The target is the Trm112p-like protein from Heterotrichida.

Target sequence: MRLLTHNLLMCNLKTCAGQNFPLALQANEISEENTEFNLVLTQKMLGKLDWKAFHRVADSLGHTLPEELTPEDQNNDELMQRLHHLLFNIVVLSGTLTCQSCGRAYPIDKGIPNMLLEDSEEA

Starting minibinder sequence: VRRRRRSRRSRRRRRRRLIRRLRRLIRKGSKHQGILKELVNLAEQGAMRPEHLDVLEDVIKAAQ

Here is the predicted structure of the unmutated complex.
Amino acid sequence: MRLLTHNLLMCNLKTCAGQNFPLALQANEISEENTEFNLVLTQKMLGKLDWKAFHRVADSLGHTLPEELTPEDQNNDELMQRLHHLLFNIVVLSGTLTCQSCGRAYPIDKGIPNMLLEDSEEA
Amino acid sequence: VRRRRRSRRSRRRRRRRLIRRLRRLIRKGSKHQGILKELVNLAEQGAMRPEHLDVLEDVIKAAQ
């Protein structure tokens, strides 16, 4: 699971009445993939991220980021390369995503978060 | 109620088209295999917010 993906996920339980985003991440195994840097894609993703959620999850993995992005930051090549790396190259291979409102846990196995619900879990 | 029903159908059709485009890029051997497969899996699970279809489209354009 990439950190871009983490920013897209929410708790799917029908009975979850509280804040269903972001999910709390407990990462057990992390790998790094080497992908070609794409400035335009990185800039576009920054415009669509919930920055507070992204900053929090990155910090939990030991990565320090600015609390707020400024327009000038998009011209900071070092920062854009770091954000590309965090968004696309870091892969959580195993771990747990937990809804902080209802406590529902979703496993991450082989880099894939399993967000599927059983019929009994939807009731 | 009719407007909400039409919007849901339009989003479902757009999502299906975007999944097909993602899968085509995977079959063609795109350099972005990891993120493409991850996004297909999430979209098929219904695990992403409906407003995030623009994210799928931006990744597709970058991987073309």

All structures here are computer models, and every effect on binding is predicted from them rather than measured.

## Trial 1: E38->D

With E38->D, the binder is predicted to end up binding about as well as before. E38, on the binder's second helix, lies against the target's M1 and R2. It forms a salt bridge with R2 and hydrogen bonds to both the R2 backbone and T5. Aspartate, one carbon shorter, loses the hydrogen bonds and the contact with M1, but still meets R2 and keeps the salt bridge. That suggests the charge pairing matters more than the extra reach. The starting design remains the incumbent.

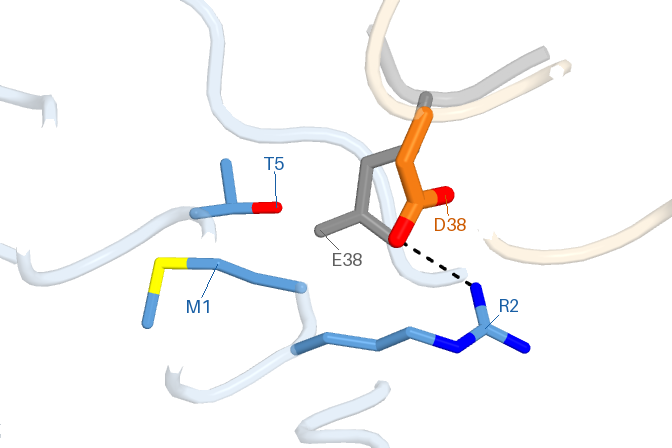
E38->D beside target residues M1, R2 and T5, with the old side chain in gray, the new one in orange and the target's residues in blue. Only one of the repeated predictions is pictured each time, with dashes for its possible hydrogen bonds; the text goes by what most predictions agree on, which may be fewer bonds.

## Trial 2: E38->L

If E38->L is applied to the binder, predicted binding drops sharply. Leucine is close to glutamate in size, but it can neither pair with the target's R2 nor accept hydrogen bonds from the R2 backbone and T5. The model no longer settles on a reliable placement for the binder, so there are no new contacts to interpret. The likely trouble is a hydrocarbon side chain at a site that calls for a polar partner. E38 stays.

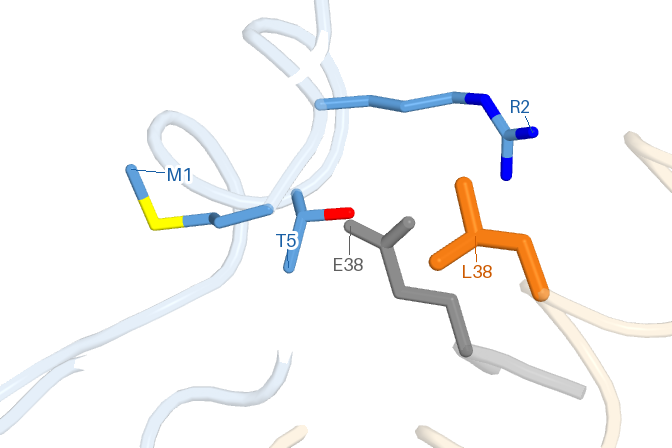
E38->L, shown with the target's M1, R2 and T5.

## Trial 3: D58->K

The D58->K variant is expected to bind the target less tightly than the incumbent. D58, on the binder's third helix, rests against K44 and M45 of a target helix and forms a salt bridge with K48. Lysine still touches M45 and K48, but the salt bridge and the K44 contact are gone. The binder's V55 also loses touch with M45, and its R49 gives up a hydrogen bond to the target's N7 backbone. Placing a positive charge beside the target's lysines probably turns attraction into repulsion, and D58 is retained.

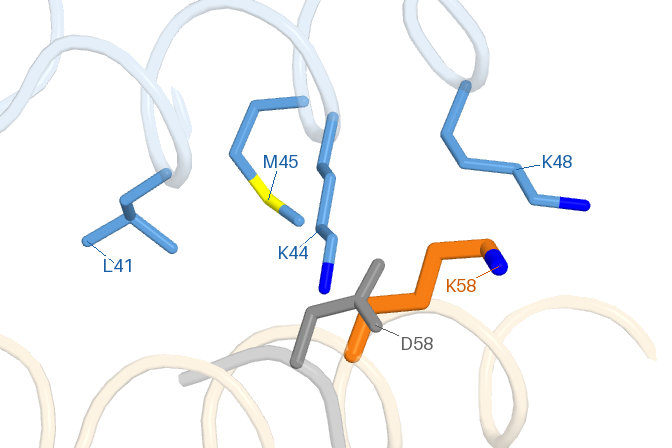
D58->K, with L41, K44, M45 and K48 of the target.

## Trial 4: E38->N

Compared with the incumbent, the binder carrying E38->N shows a large loss of predicted affinity. Asparagine only grazes the target's M1, R2, T5 and G111, making neither glutamate's salt bridge nor its hydrogen bonds. The useful comparison is with aspartate, which has nearly the same shape and was tolerated. Since the main difference is charge, polarity alone seems insufficient opposite R2. The mutation is dropped.

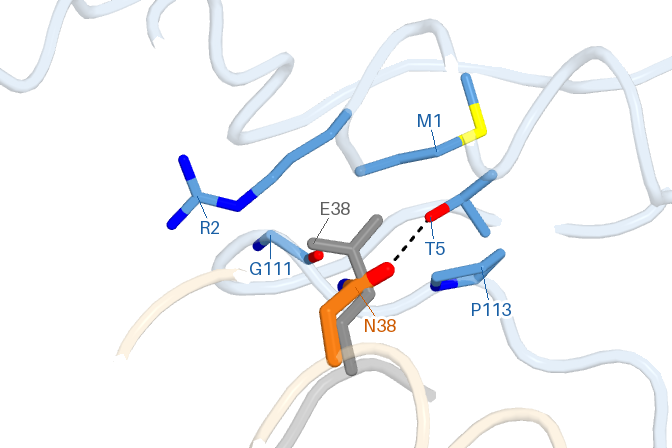
E38->N among the target's M1, R2, T5, G111 and P113.

## Trial 5: E38->H

Scoring E38->H suggests much poorer binding to the target. As with leucine, the binder's position becomes too uncertain to assign contacts. Histidine can form hydrogen bonds, but its ring is bulky and carries no negative charge to offer the target's R2. Of the side chains tried here, only the acidic ones sustain predicted binding, which points to the salt bridge as an anchor for the interface. The incumbent keeps its glutamate.

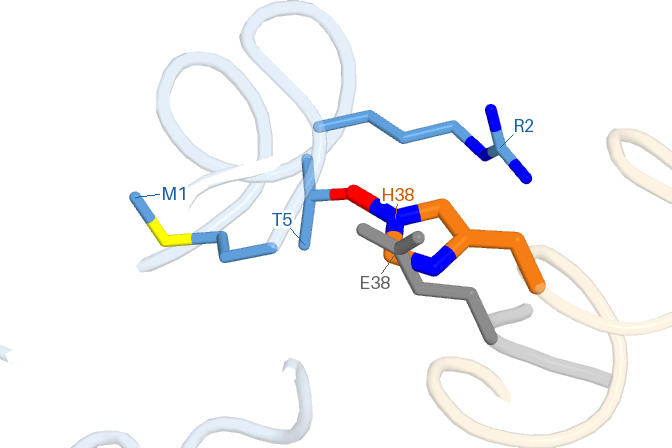
E38->H next to target residues M1, R2 and T5.

## Trial 6: H32->Y

As for H32->Y, the binder ends up with better predicted binding. H32 sits in the loop leading into the binder's second helix and has no consistent contact with the target. Tyrosine lies against the target's T35 and E36 and makes hydrogen bonds to the E36 backbone and to N38. Its longer, hydroxyl-tipped ring plausibly suits this polar loop by providing both a flat surface and a hydrogen-bonding group.

Elsewhere, the binder's Q45 loses its hydrogen bond to the target's L116 backbone, while the backbone of its G34 gains one to R2. That G34 bond also appeared with E38->D and D58->K, so it is unlikely to explain the improvement alone. The Y32 design becomes the incumbent.

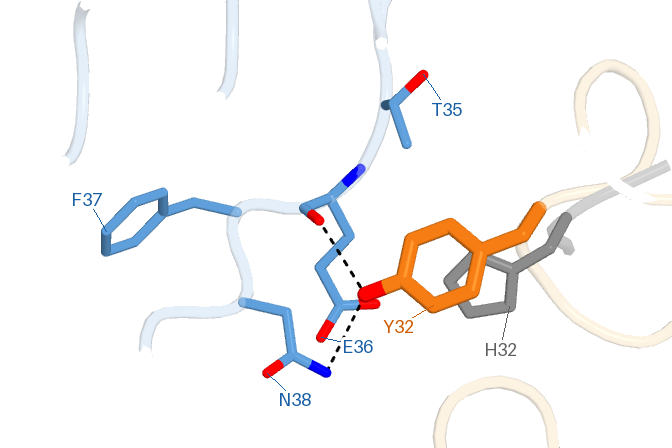
H32->Y, shown with the target's T35, E36, F37 and N38.

## Trial 7: I35->L

If I35->L is applied, binding is expected to stay flat. In the incumbent, I35 on the second helix contacts the target's R2 and F88, and leucine reaches the same residues. The two side chains have the same volume and differ in where they branch, a distinction this site seems indifferent to. A salt bridge between the binder's K31 and the target's E36 disappears without evident cost. I35 is kept.

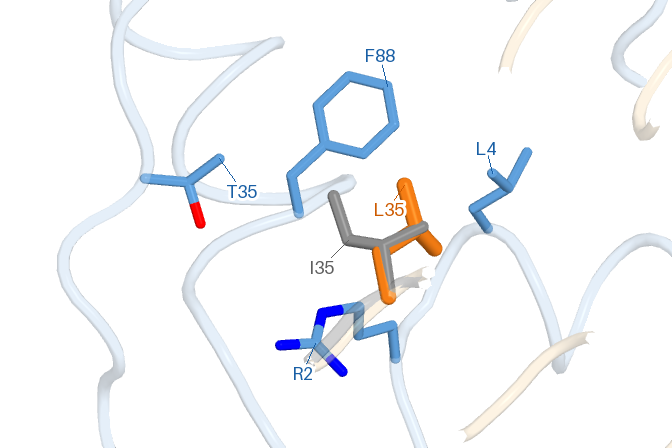
I35->L, with R2, L4, T35 and F88 of the target.

## Trial 8: M48->I

The M48->I variant should, by prediction, bind the target more tightly than the incumbent. The binder's M48, in the loop between its second and third helices, only brushes the target's L8. Isoleucine settles against that leucine, although the binder's I35 loses contact with F88. A branched, less flexible side chain may fit the hydrophobic surface of L8 better than methionine does, and it may also steady the loop. I48 joins Y32 in the new incumbent.

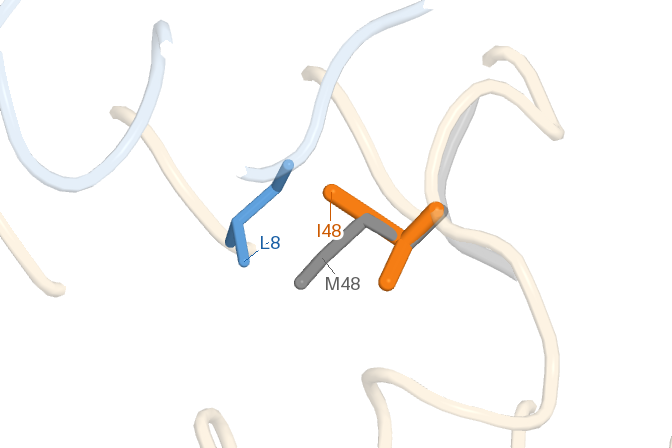
M48->I beside the target's L8.

## Trial 9: I35->V

Relative to the incumbent, the binder carrying I35->V shows essentially no change in computed affinity. Valine preserves isoleucine's contact with the target's R2 and also touches F88, so a slightly smaller aliphatic residue appears adequate. The binder's I48 loses its contact with the target's L8 in this model, a caution against crediting the previous gain entirely to that contact. The incumbent stands.

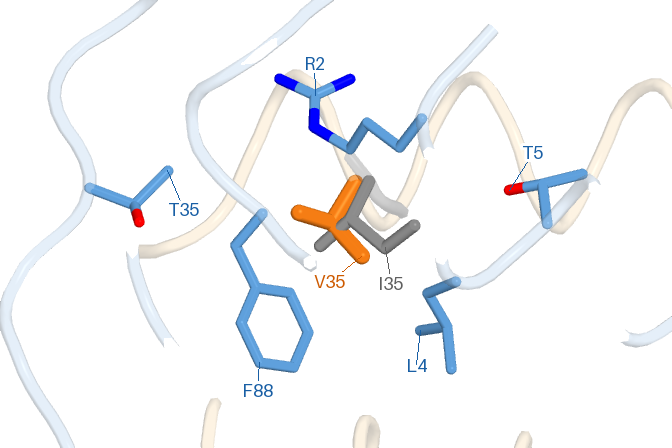
I35->V among target residues R2, L4, T5, T35 and F88.

## Trial 10: S10->A

Scoring S10->A suggests unchanged binding. This position lies in the binder's arginine-rich first helix, and neither serine nor alanine makes lasting contact with the target. Alanine generally favors a helix more than serine does, but any such benefit does not show in predicted binding. S10 remains.

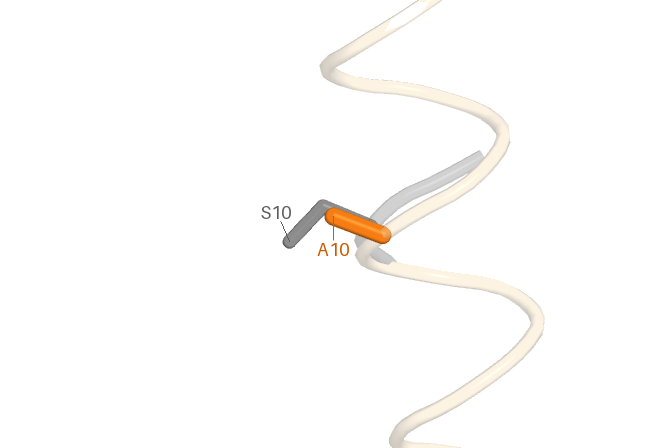
S10->A, with no target residue close enough to be drawn.

## Trial 11: R6->L

With R6->L, the binder is predicted to bind about as well as before. R6 is also on the first helix, and neither it nor the leucine engages the target consistently. Trading a charge for a hydrophobic group is a substantial chemical change, but it probably has nothing to act on here. The mutation is not carried forward.

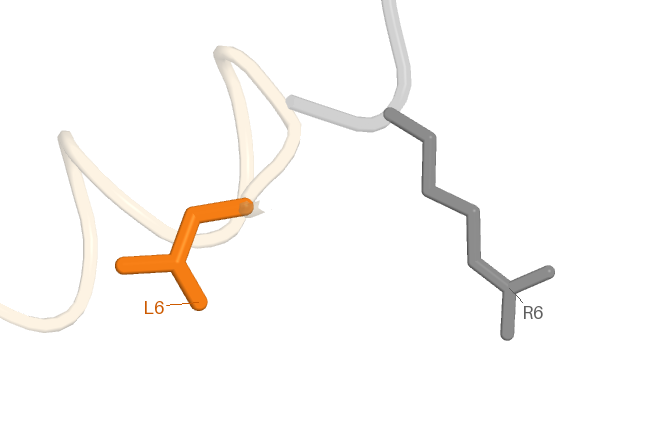
R6->L, with the old binder laid onto the new pose and no target residue near enough to be drawn.

## Trial 12: K37->E

If K37->E is introduced, predicted binding holds level. Although K37 is next to E38 on the binder's second helix, neither lysine nor glutamate finds a steady partner on the target from this position. That is presumably why reversing the charge is tolerated here and costly at D58. The binder's Y32 loses its hydrogen bond to the target's E36 backbone, which suggests that this particular bond is dispensable. K37 stays.

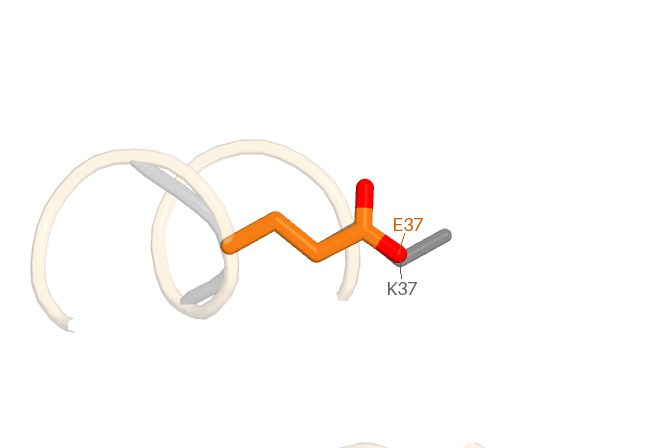
K37->E, with no target residue lying close enough to be shown.

## Trial 13: G34->E

The G34->E variant is expected to bind more weakly than the incumbent. G34, early in the binder's second helix, makes a hydrogen bond to the target's R2 through its backbone. Glutamate loses that bond and makes only glancing contact with the target's R2 and E33, forming no salt bridge. The binder's N41 also parts from the target's I112, while I35 regains F88.

Glycine may allow a close approach that a side chain obstructs, and the target's acidic E33 could repel the added charge. An acid near R2 seems to help only when properly placed. G34 is retained.

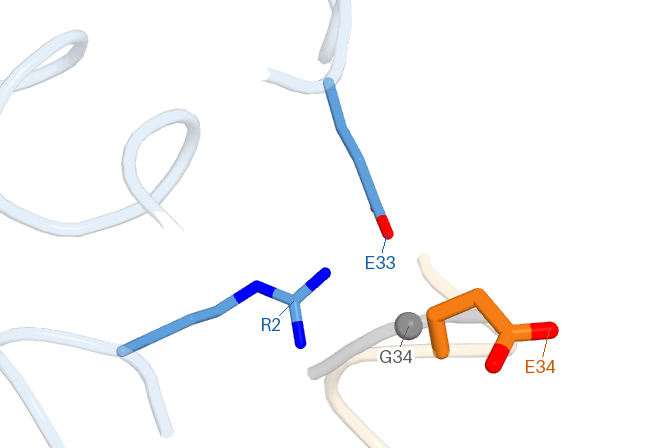
G34->E, shown with the target's R2 and E33.

## Trial 14: H52->L

Against the incumbent, the binder carrying H52->L shows about the same predicted affinity. H52, on the third helix, leans on the target's L8 and forms a hydrogen bond to its backbone. Leucine keeps the nonpolar contact but cannot make that bond. Meanwhile, the binder's R49 gains hydrogen bonds to the target backbone at N7 and L8, and I35 touches F88. These gains may offset the loss, or the contact with L8 may be all the position needs to supply. The incumbent is unchanged.

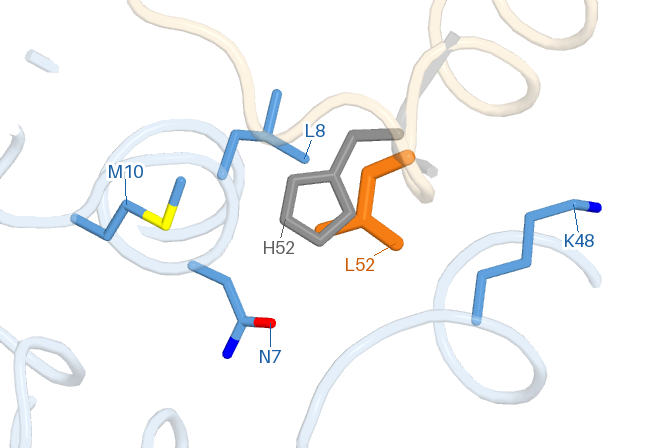
H52->L, with N7, L8, M10 and K48 of the target.

## Trial 15: V55->D

Scoring V55->D suggests poorer binding. V55, on the third helix, nestles among the target's L4, L8, M45 and K48, a largely hydrophobic patch. Aspartate gives up that packing and is left with a hydrogen bond from its backbone to K48, without a salt bridge. The binder shifts on the target, and its E38 and N41 both lose contact with I112. New contacts, including the binder's Y32 with the target's L41, do not make up the difference. Burying a carboxylate here is probably costly even with a lysine nearby. V55 stays.

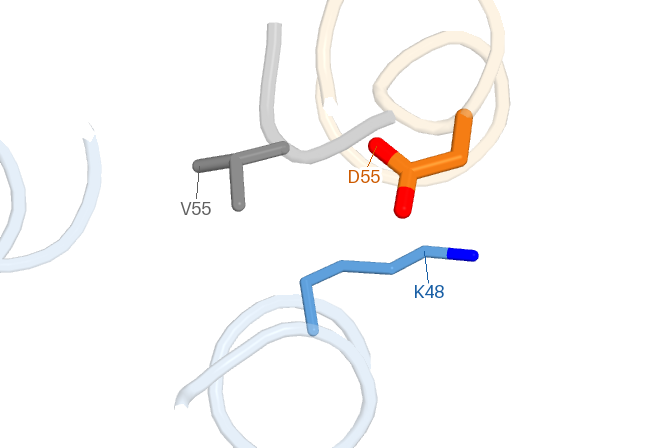
V55->D beside the target's K48, with the old binder laid onto the new pose.

## Trial 16: I35->W

As for I35->W, the binder ends up with far weaker predicted binding. Isoleucine contacts the target's R2, whereas tryptophan reaches L4 and F88 as well. The binder also gains contacts from L56 to the target's L8, V59 to M45 and Y32 to L41. However, its L42 comes away from the target's T5, I48 leaves L8, and Y32 loses its bond to the E36 backbone.

These exchanges alone do not explain so large a drop. Since leucine and valine were both tolerated, the likeliest reading is that the indole ring is too bulky and disturbs the surrounding fit. I35 is kept.

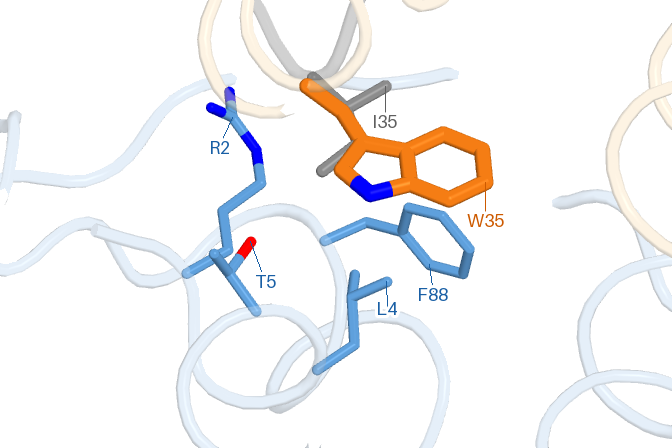
I35->W among the target's R2, L4, T5 and F88.

## What this target wants

The best design carries H32->Y and M48->I. It is predicted to bind far better than the starting design, and its interface is modelled with confidence.

Final sequence: VRRRRRSRRSRRRRRRRLIRRLRRLIRKGSKYQGILKELVNLAEQGAIRPEHLDVLEDVIKAAQ

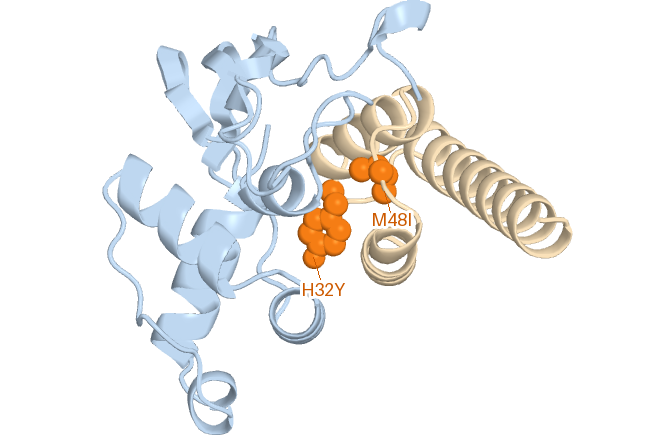
The whole final complex, with the target in pale blue, the binder in pale orange and the side chains that differ from the start as orange spheres.

The predictions favor an interface built from the binder's second and third helices and their adjoining loops. Position 38 needs an acid, glutamate or aspartate, to pair with the target's R2, and D58 supplies a complementary charge for the target's K48. Between these charge pairs, the binder does best with compact hydrophobic residues: valine at 55 in the patch formed by the target's L4, L8 and M45, and isoleucine at 48 beside L8. Histidine and leucine serve equally at 52.

Tyrosine at binder position 32 is favored for extending the interface to the target loop around T35, E36 and N38. Nearby, the models support glycine at 34 and a modest aliphatic residue at 35. The binder's L42, Q45 and A47 also meet the target's P113 to L116 stretch, though their preferences are untested. The mutations tried at binder positions 6, 10 and 37 make no evident difference.

The predictions argue against removing the negative charge at binder position 38, placing lysine at 58, putting an acid at 34 or 55, or crowding position 35 with tryptophan.